# A minibinder against a gammaproteobacterial thioesterase domain

A helical tyrosine, flanked by leucines and a proline, marked the site on this target, a thioesterase domain-containing protein from Gammaproteobacteria. The binder was an 80-residue miniprotein that met it with a β-sheet. All structures and binding outcomes here were computed, not measured.

Target sequence: MTGERDARCAELEATLHREVPLSGHMGVAVEAYDGESLGLSADFERNINIHGTAFGGSLYSACALCGWGLLHLKFGELGLAAQIVLSAGEIRYLRPVKRHIEVRCSLPDDYPGFIQRLQERGKARLALQAGILADGEPAVAFRGEYAGILKRP

Starting binder: DDDDDDDDDTVNVTIIAEYDKDKGEVKVVVRAPGNADVYVDVYIRPAKKPGEVRVTIIIIVRDKDTGNKTIFVVEVEFPR

The predicted pose of the binder on its target:
């Protein structure tokens, strides 16, 4: 049981590095997945800005990838072959991230409706929220609008 | 006329869901037409009423002969 979730994390990490090479350069790792929430990390030292804190572009990218990865895992579980596109993103940088880049994204209440619309209409949109904490306090708040688009068989 | 056409696209499934409150788990059994793939996801949230859970069951049935997919989304509340 736990080993299956670890295997899913390893598979997603390999997929990210293969399909999004920048994620490898950022040192993105898939830390945890429980079927509802996904946690990613990125290598802090590879992603610092000129001030020695985490680079805002890397924080955006990590949040965006977290939402993408969560949907990728869910589509795999449901046998859905779908393209996932981030169509809009909003981010607030609330505090500096100084040591650890750890992102979390959880399924929203509209997730089942999103899956139903996607399967019935061939495409659907879902807003996902991802966040990063610094010293237990909100440091980054990200909201991404993702489009799911079913692939033809 | 139109009803007959709709009946031609009908997929009949049997869904049995049981909540195990001791483990906080939902067990789902789906019976579908013989030549089909079935995918199930269970999404559990606290219900608005305290002491209950809201369980959404997503079922996708893929007909292996045609490739057609049918989705069922069922929501049930259980005592915790």
């Amino acid at each position: 049981m736990t080993g299956e979730r670890d295997a899913r994390c390893a598979e997603l990490e390999a997929t990210l590095h293969r399909e999004v090479p920048l994620s490898g350069h950022m040192g993105v790792a898939v830390e945890a997945y429980d079927g509802e929430s996904l946690g990613l990390s990125a290598d802090f030292e590879r992603n610092i800005n000129i001030h020695g804190t985490a680079f805002g572009g890397s924080l955006y990218s990590a949040c965006a990838l977290c939402g993408w990865g969560l949907l990728h895992l869910k589509f795999g579980e449901l046998g859905l072959a779908a393209q996932i596109v981030l169509s809009a993103g909003e981010i607030r940088y609330l505090r500096p991230v100084k040591r650890h880049i750890e992102v979390r994204c959880s399924l929203p209440d509209d997730y089942p409706g999103f899956i139903q619309r996607l399967q019935e209409r061939g495409k659907a949109r879902l807003a996902l929220q991802a966040g990063i904490l610094a010293d237990g306090e909100p440091a980054v708040a990200f909201r991404g609008e993702y489009a799911g688009i079913l692939k033809r068989p | 006329d139109d009803d007959d056409d709709d009946d031609d696209d009908t997929v009949n499934v049997t869904i049995i869901a049981e909540y195990d409150k001791d483990k906080g788990e939902v067990k789902v059994v789906v019976r579908a037409p013989g030549n089909a793939d079935v995918y199930v996801d269970v999404y559990i949230r606290p219900a608005k009423k305290p002491g209950e859970v809201r369980v959404t069951i997503i079922i996708i049935v893929r007909d292996k002969d045609t490739g057609n997919k049918t989705i069922f989304v069922v929501e049930v509340e259980f005592p915790r």

The binder's third strand ran from the target's Leu78 and Gly79, past Tyr111, to the acidic loop residues Glu36 and Asp109. Its fourth and fifth strands covered Leu80 and the helix spanning Tyr111 to Glu120. Each trial mutated the incumbent, the best design so far, and was compared with it.

## Trial 1: Tyr39Phe, Arg54Lys, Lys69Glu

With Tyr39Phe, Arg54Lys and Lys69Glu, predicted affinity was lost. Phe39 still lay against target Leu78 and Gly79, while Lys54 gave up a marginal contact with target Asp109. Glu69 exchanged the lysine's hydrogen bond to the target's Gly79 backbone for a backbone bond with Gln119. The charge reversal was a plausible culprit, but was not isolated.

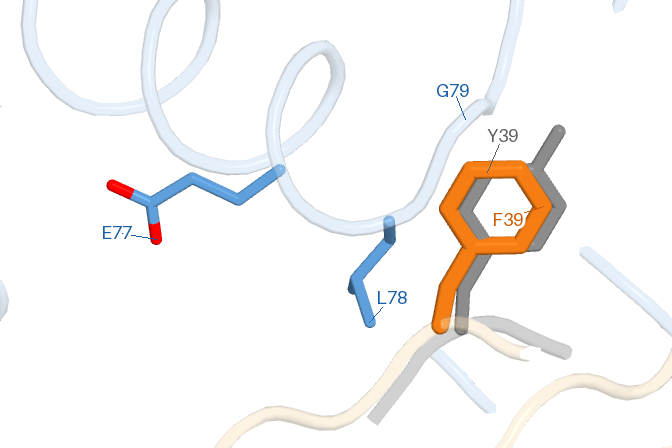
Tyr39Phe beside target Glu77, Leu78 and Gly79, with the old side chain gray, the new one orange and target residues blue. In every panel, a dashed line is a polar contact in that particular model; the text goes by what most predictions agree on, which may be fewer bonds.

## Trial 2: Ile60Leu

Ile60Leu hurt predicted binding badly, leaving no reliable model of the complex. Ile60, on the fourth strand, had rested against target Leu80. Leucine is equally hydrophobic, but lacks the β-branching that suits a strand, which may have mattered.

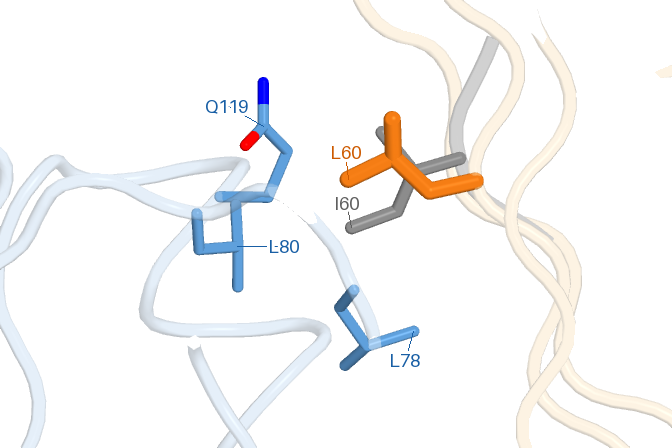
Ile60Leu near target Leu78, Leu80 and Gln119.

## Trial 3: Val73Thr

In the presence of Val73Thr, modelled binding appeared greatly diminished, and the binder could not be placed with confidence. Val73, on the fifth strand, had touched target Gln116. Threonine has nearly the same shape, so polarity was the likelier problem.

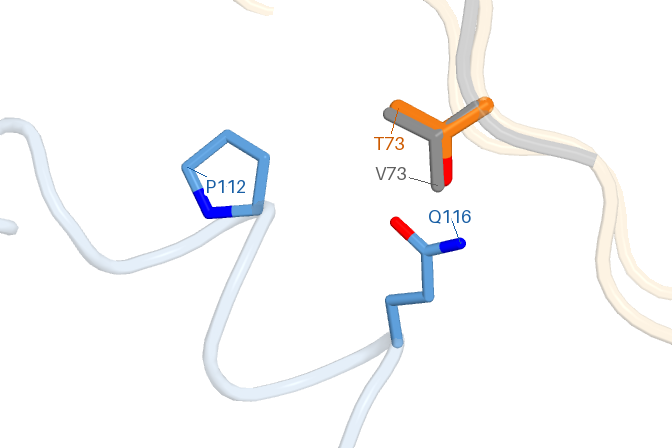
Val73Thr beside target Pro112 and Gln116.

## Trial 4: Arg45Lys

Arg45Lys made the binder a far worse predicted partner, with no dependable binding mode. From the third strand, Arg45 had formed salt bridges with target Glu36 and Asp109 and a hydrogen bond to the Leu107 backbone. Lysine kept the charge but presumably could not span those partners as a guanidinium group could.

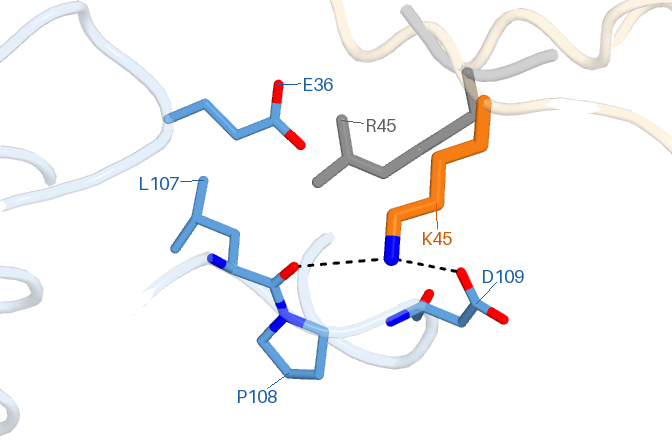
Arg45Lys among target Glu36, Leu107, Pro108 and Asp109.

## Trial 5: Arg45Gln, Ile71Ala

When Arg45Gln and Ile71Ala were applied, predicted binding weakened severely, and no convincing complex emerged. Glutamine could not make Arg45's salt bridges, and alanine removed most of a fifth-strand side chain that had covered target Ile115, Gln116, Gln119 and Glu120. Either might have sufficed.

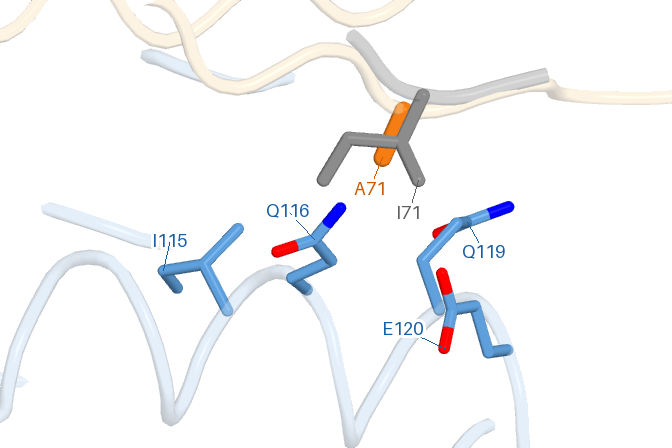
Ile71Ala facing target Ile115, Gln116, Gln119 and Glu120.

## Trial 6: Ile71Val

As a result of Ile71Val, predicted affinity fell steeply, and the binder's placement became uncertain. Valine retained the β-branch and was just one carbon smaller, suggesting that isoleucine's full reach onto the target helix mattered.

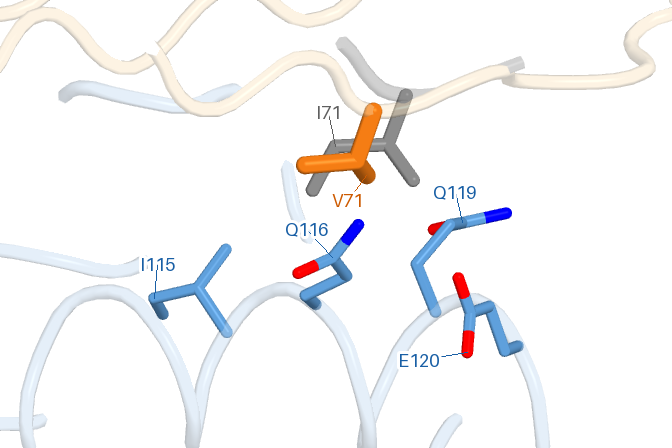
Ile71Val facing target Ile115, Gln116, Gln119 and Glu120.

## Trial 7: Asp41Gln, Lys69Arg, Val73Ile

Asp41Gln, Lys69Arg and Val73Ile together helped predicted binding, and this design became the incumbent. Asp41, on the third strand, had paired with target Lys74 but sat close to the like charge of Glu77. Neutral Gln41 gave up the salt bridge, hydrogen-bonded to Glu77 and the Lys74 backbone, and kept the bond to Tyr111.

Arg69 preserved the lysine's contacts, Ile73 reached target Pro112 as well as Gln116, and binder Ile58 and Ile60 now touched Leu78. Relieved repulsion and fuller packing could both have contributed.

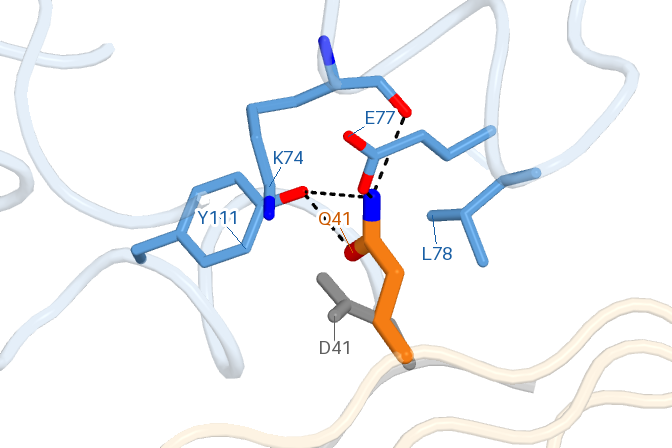
Asp41Gln among target Lys74, Glu77, Leu78 and Tyr111.

## Trial 8: Tyr39Gln, Gln41His, Ile60Lys

With Tyr39Gln, Gln41His and Ile60Lys, computed binding appeared sharply diminished, and no trustworthy complex remained. Polar side chains had replaced the hydrophobic cover over target Leu78 and Leu80, and histidine may not have matched glutamine's hydrogen bonds. These effects could not be separated.

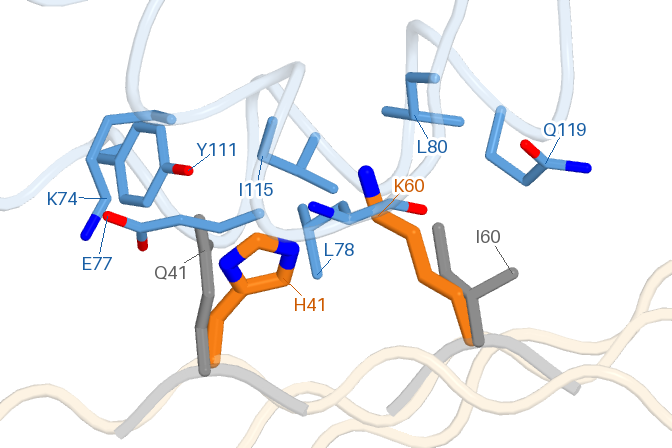
Gln41His and Ile60Lys, laid onto the earlier design's pose, near target Lys74, Glu77, Leu78, Leu80 and Tyr111.

## Trial 9: Tyr43Trp, Arg69Ile, Ile73Arg

Tyr43Trp, Arg69Ile and Ile73Arg were predicted to make the binder bind far worse, without a credible orientation. Tryptophan may have crowded the third-strand position facing target Leu107 and Pro112. Isoleucine could not supply Arg69's side-chain hydrogen bond to target Gly79, and Arg73 brought charge to a previously nonpolar contact.

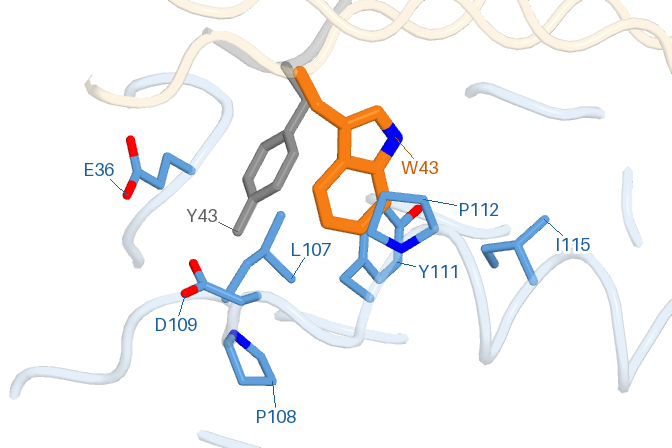
Tyr43Trp, laid onto the earlier design's pose, near target Leu107, Pro108, Tyr111 and Pro112.

## Trial 10: Gln41Asn

When Gln41Asn was applied, predicted binding weakened. Asn41 still hydrogen-bonded to target Glu77 and Tyr111 and touched Leu78, but it lost the bond to the Lys74 backbone and the close packing against Glu77 and Tyr111. The amide apparently needed glutamine's extra methylene.

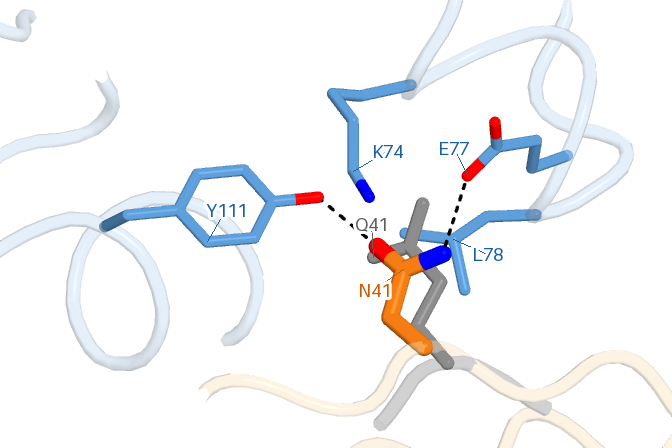
Gln41Asn among target Lys74, Glu77, Leu78 and Tyr111.

## Trial 11: Tyr39Phe, Tyr43Phe

As a result of Tyr39Phe and Tyr43Phe, predicted affinity was gained, and both were carried forward. Phe39 added target Glu77 to its contacts. Phe43 lost the tyrosine's hydrogen bond to the target's Pro108 backbone and its Pro112 contact, kept Leu107, and settled against Glu36, Lys74 and Tyr111. Binder Arg45 and Arg69 also lost hydrogen bonds to the target backbone, so better nonpolar fit may have outweighed the polar losses.

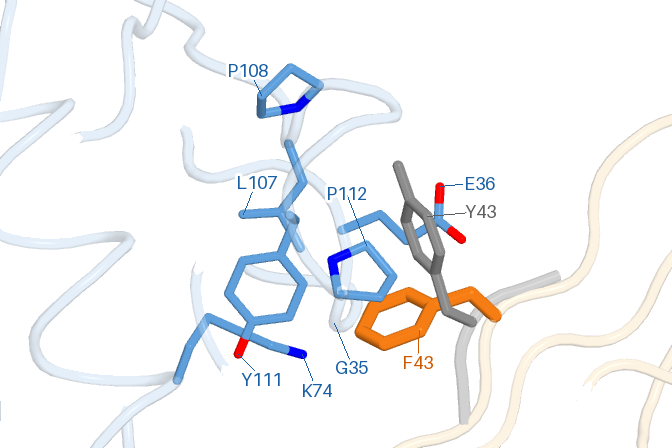
Tyr43Phe among target Glu36, Lys74, Leu107, Pro108 and Tyr111.

## Trial 12: Asn35Gly, Gln41Asn, Ile73Thr

Asn35Gly, Gln41Asn and Ile73Thr hurt predicted binding. Binder position 35, in a loop, made no lasting target contact with either residue. Asn41 again fell short of target Lys74, and Thr73 traded packing against Pro112 and Gln116 for a hydrogen bond to Gln116. Asparagine at 41 and threonine at 73 had each been unfavorable alone, so both probably contributed.

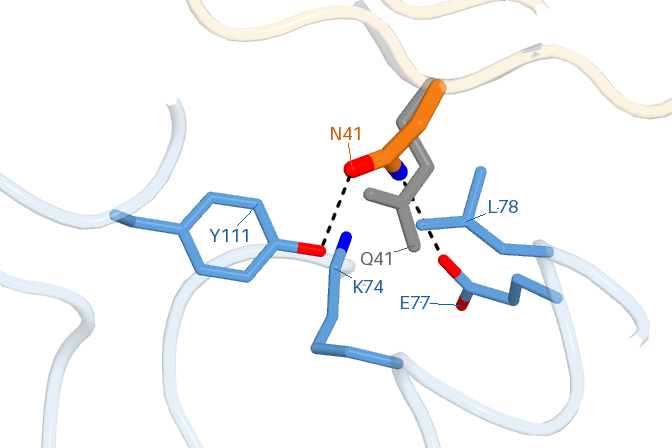
Gln41Asn beside target Lys74, Glu77, Leu78 and Tyr111.

## Trial 13: Phe43Glu, Ile71Gln

In the presence of Phe43Glu and Ile71Gln, modelled binding appeared drastically reduced, with no reliable docking. Glutamate put a negative charge where the ring had touched target Leu107, Tyr111 and the acidic Glu36, while glutamine made the cover over Ile115 polar. Neither was tested alone.

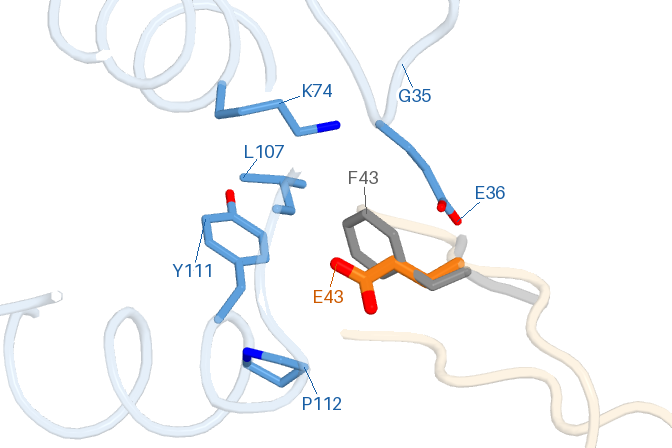
Phe43Glu, laid onto the earlier design's pose, near target Glu36, Lys74, Leu107 and Tyr111.

## Trial 14: Phe39Tyr

Phe39Tyr left the binder predicted to bind about as well as before, and the incumbent stayed. Tyr39 kept target Leu78 and Gly79 but lost Glu77, while binder Arg69 regained its bond to Gly79 and left Leu80. Either ring evidently served, which pointed to Tyr43Phe as the main source of the gain in trial 11.

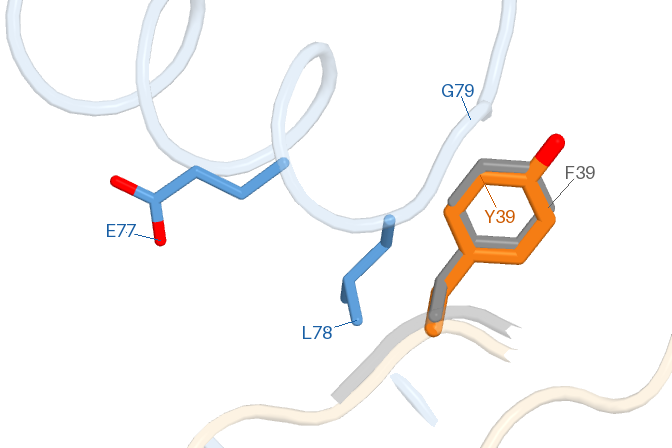
Phe39Tyr beside target Glu77, Leu78 and Gly79.

## Trial 15: Gln41Phe, Phe43Tyr

When Gln41Phe and Phe43Tyr were applied, predicted binding weakened greatly, and the complex could not be modelled confidently. Tyrosine at 43 had been tolerated earlier, so suspicion fell on Phe41, whose bulky ring could not hydrogen-bond to target Lys74, Glu77 or Tyr111.

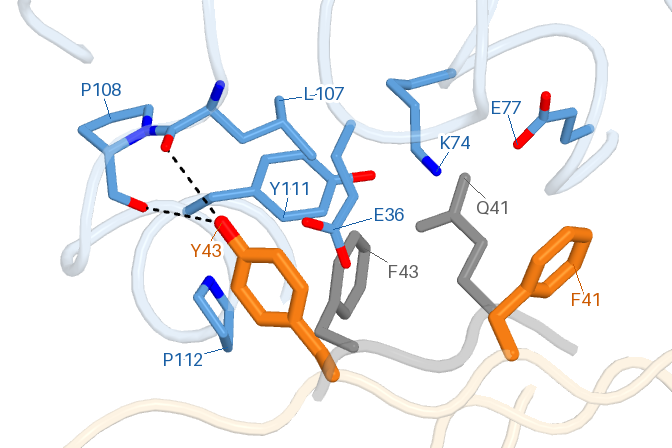
Gln41Phe and Phe43Tyr near target Lys74, Glu77, Leu107 and Tyr111.

## Trial 16: Phe43Met

As a result of Phe43Met, predicted affinity rose, giving a new incumbent. Met43 let go of target Glu36 and Lys74, kept Leu107 and Tyr111, and picked up Pro112. Binder Arg45 recovered its hydrogen bond to the Leu107 backbone. A flexible hydrophobic chain probably fitted this patch better than a ring, and may have left the arginine more room.

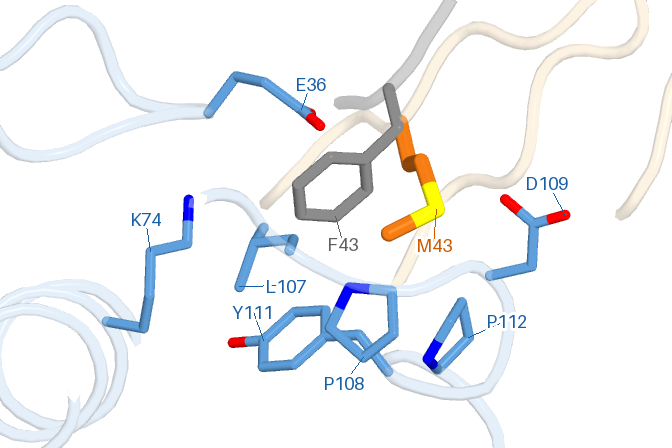
Phe43Met among target Glu36, Leu107, Tyr111 and Pro112.

## Trial 17: Ile60Leu, Thr70Ile

Ile60Leu with Thr70Ile hurt predicted binding. Leu60 still touched target Leu78 and Leu80, position 70 lost a glancing contact with Gln119, and binder Ile71 slipped off Gln116. These small shifts did not clearly explain the loss, though leucine at 60 had also fared poorly alone.

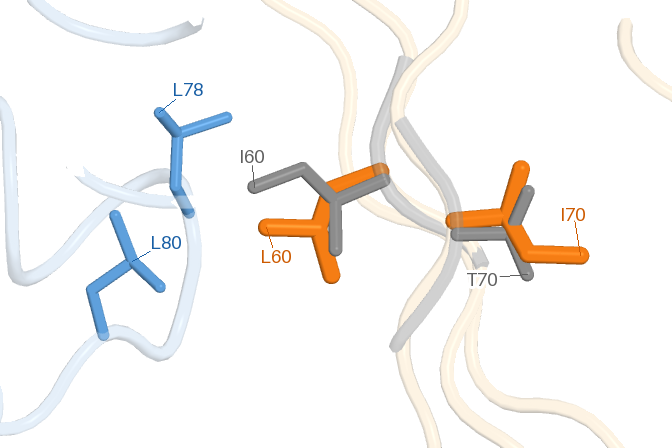
Ile60Leu and Thr70Ile, with target Leu78 and Leu80.

## The final design

The best design came from trial 16 and carried Tyr39Phe, Asp41Gln, Tyr43Met, Lys69Arg and Val73Ile. It was predicted to bind far better than the start, with a confidently modelled interface.

Final binder: DDDDDDDDDTVNVTIIAEYDKDKGEVKVVVRAPGNADVFVQVMIRPAKKPGEVRVTIIIIVRDKDTGNRTIFIVEVEFPR

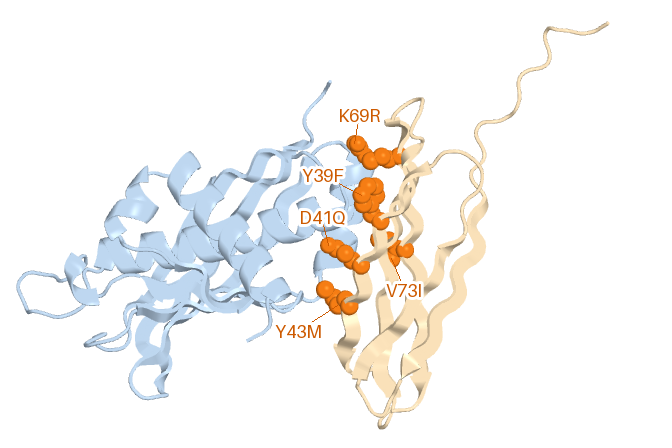
The final complex, with the target pale blue, the binder pale orange and side chains that differ from the start as orange spheres.

## What this target wants

On the binder's third strand, the predictions favored phenylalanine or tyrosine at 39 over target Leu78, glutamine at 41 between Lys74, Glu77 and Tyr111, methionine at 43 against Leu107, Tyr111 and Pro112, and arginine at 45 bridging Glu36 and Asp109.

On the neighboring strands, they favored isoleucine at 60 against the target's leucines, and at 71 and 73 along its helix. Binder Thr56 and Ile58, never varied, completed that surface. Arg62 and Arg69 lined the edge by target Gly79 and Gln119, though neither arginine's contribution was isolated.

The predictions argued against shortening the side chains at 41, 45 or 71, against leucine at 60, and against polar or charged replacements on the hydrophobic face. Designs with a bulky ring at 41 or tryptophan at 43 also fared badly, though only alongside other mutations. Reach and shape seemed to matter as much as chemical class, since even conservative swaps could undo the modelled complex.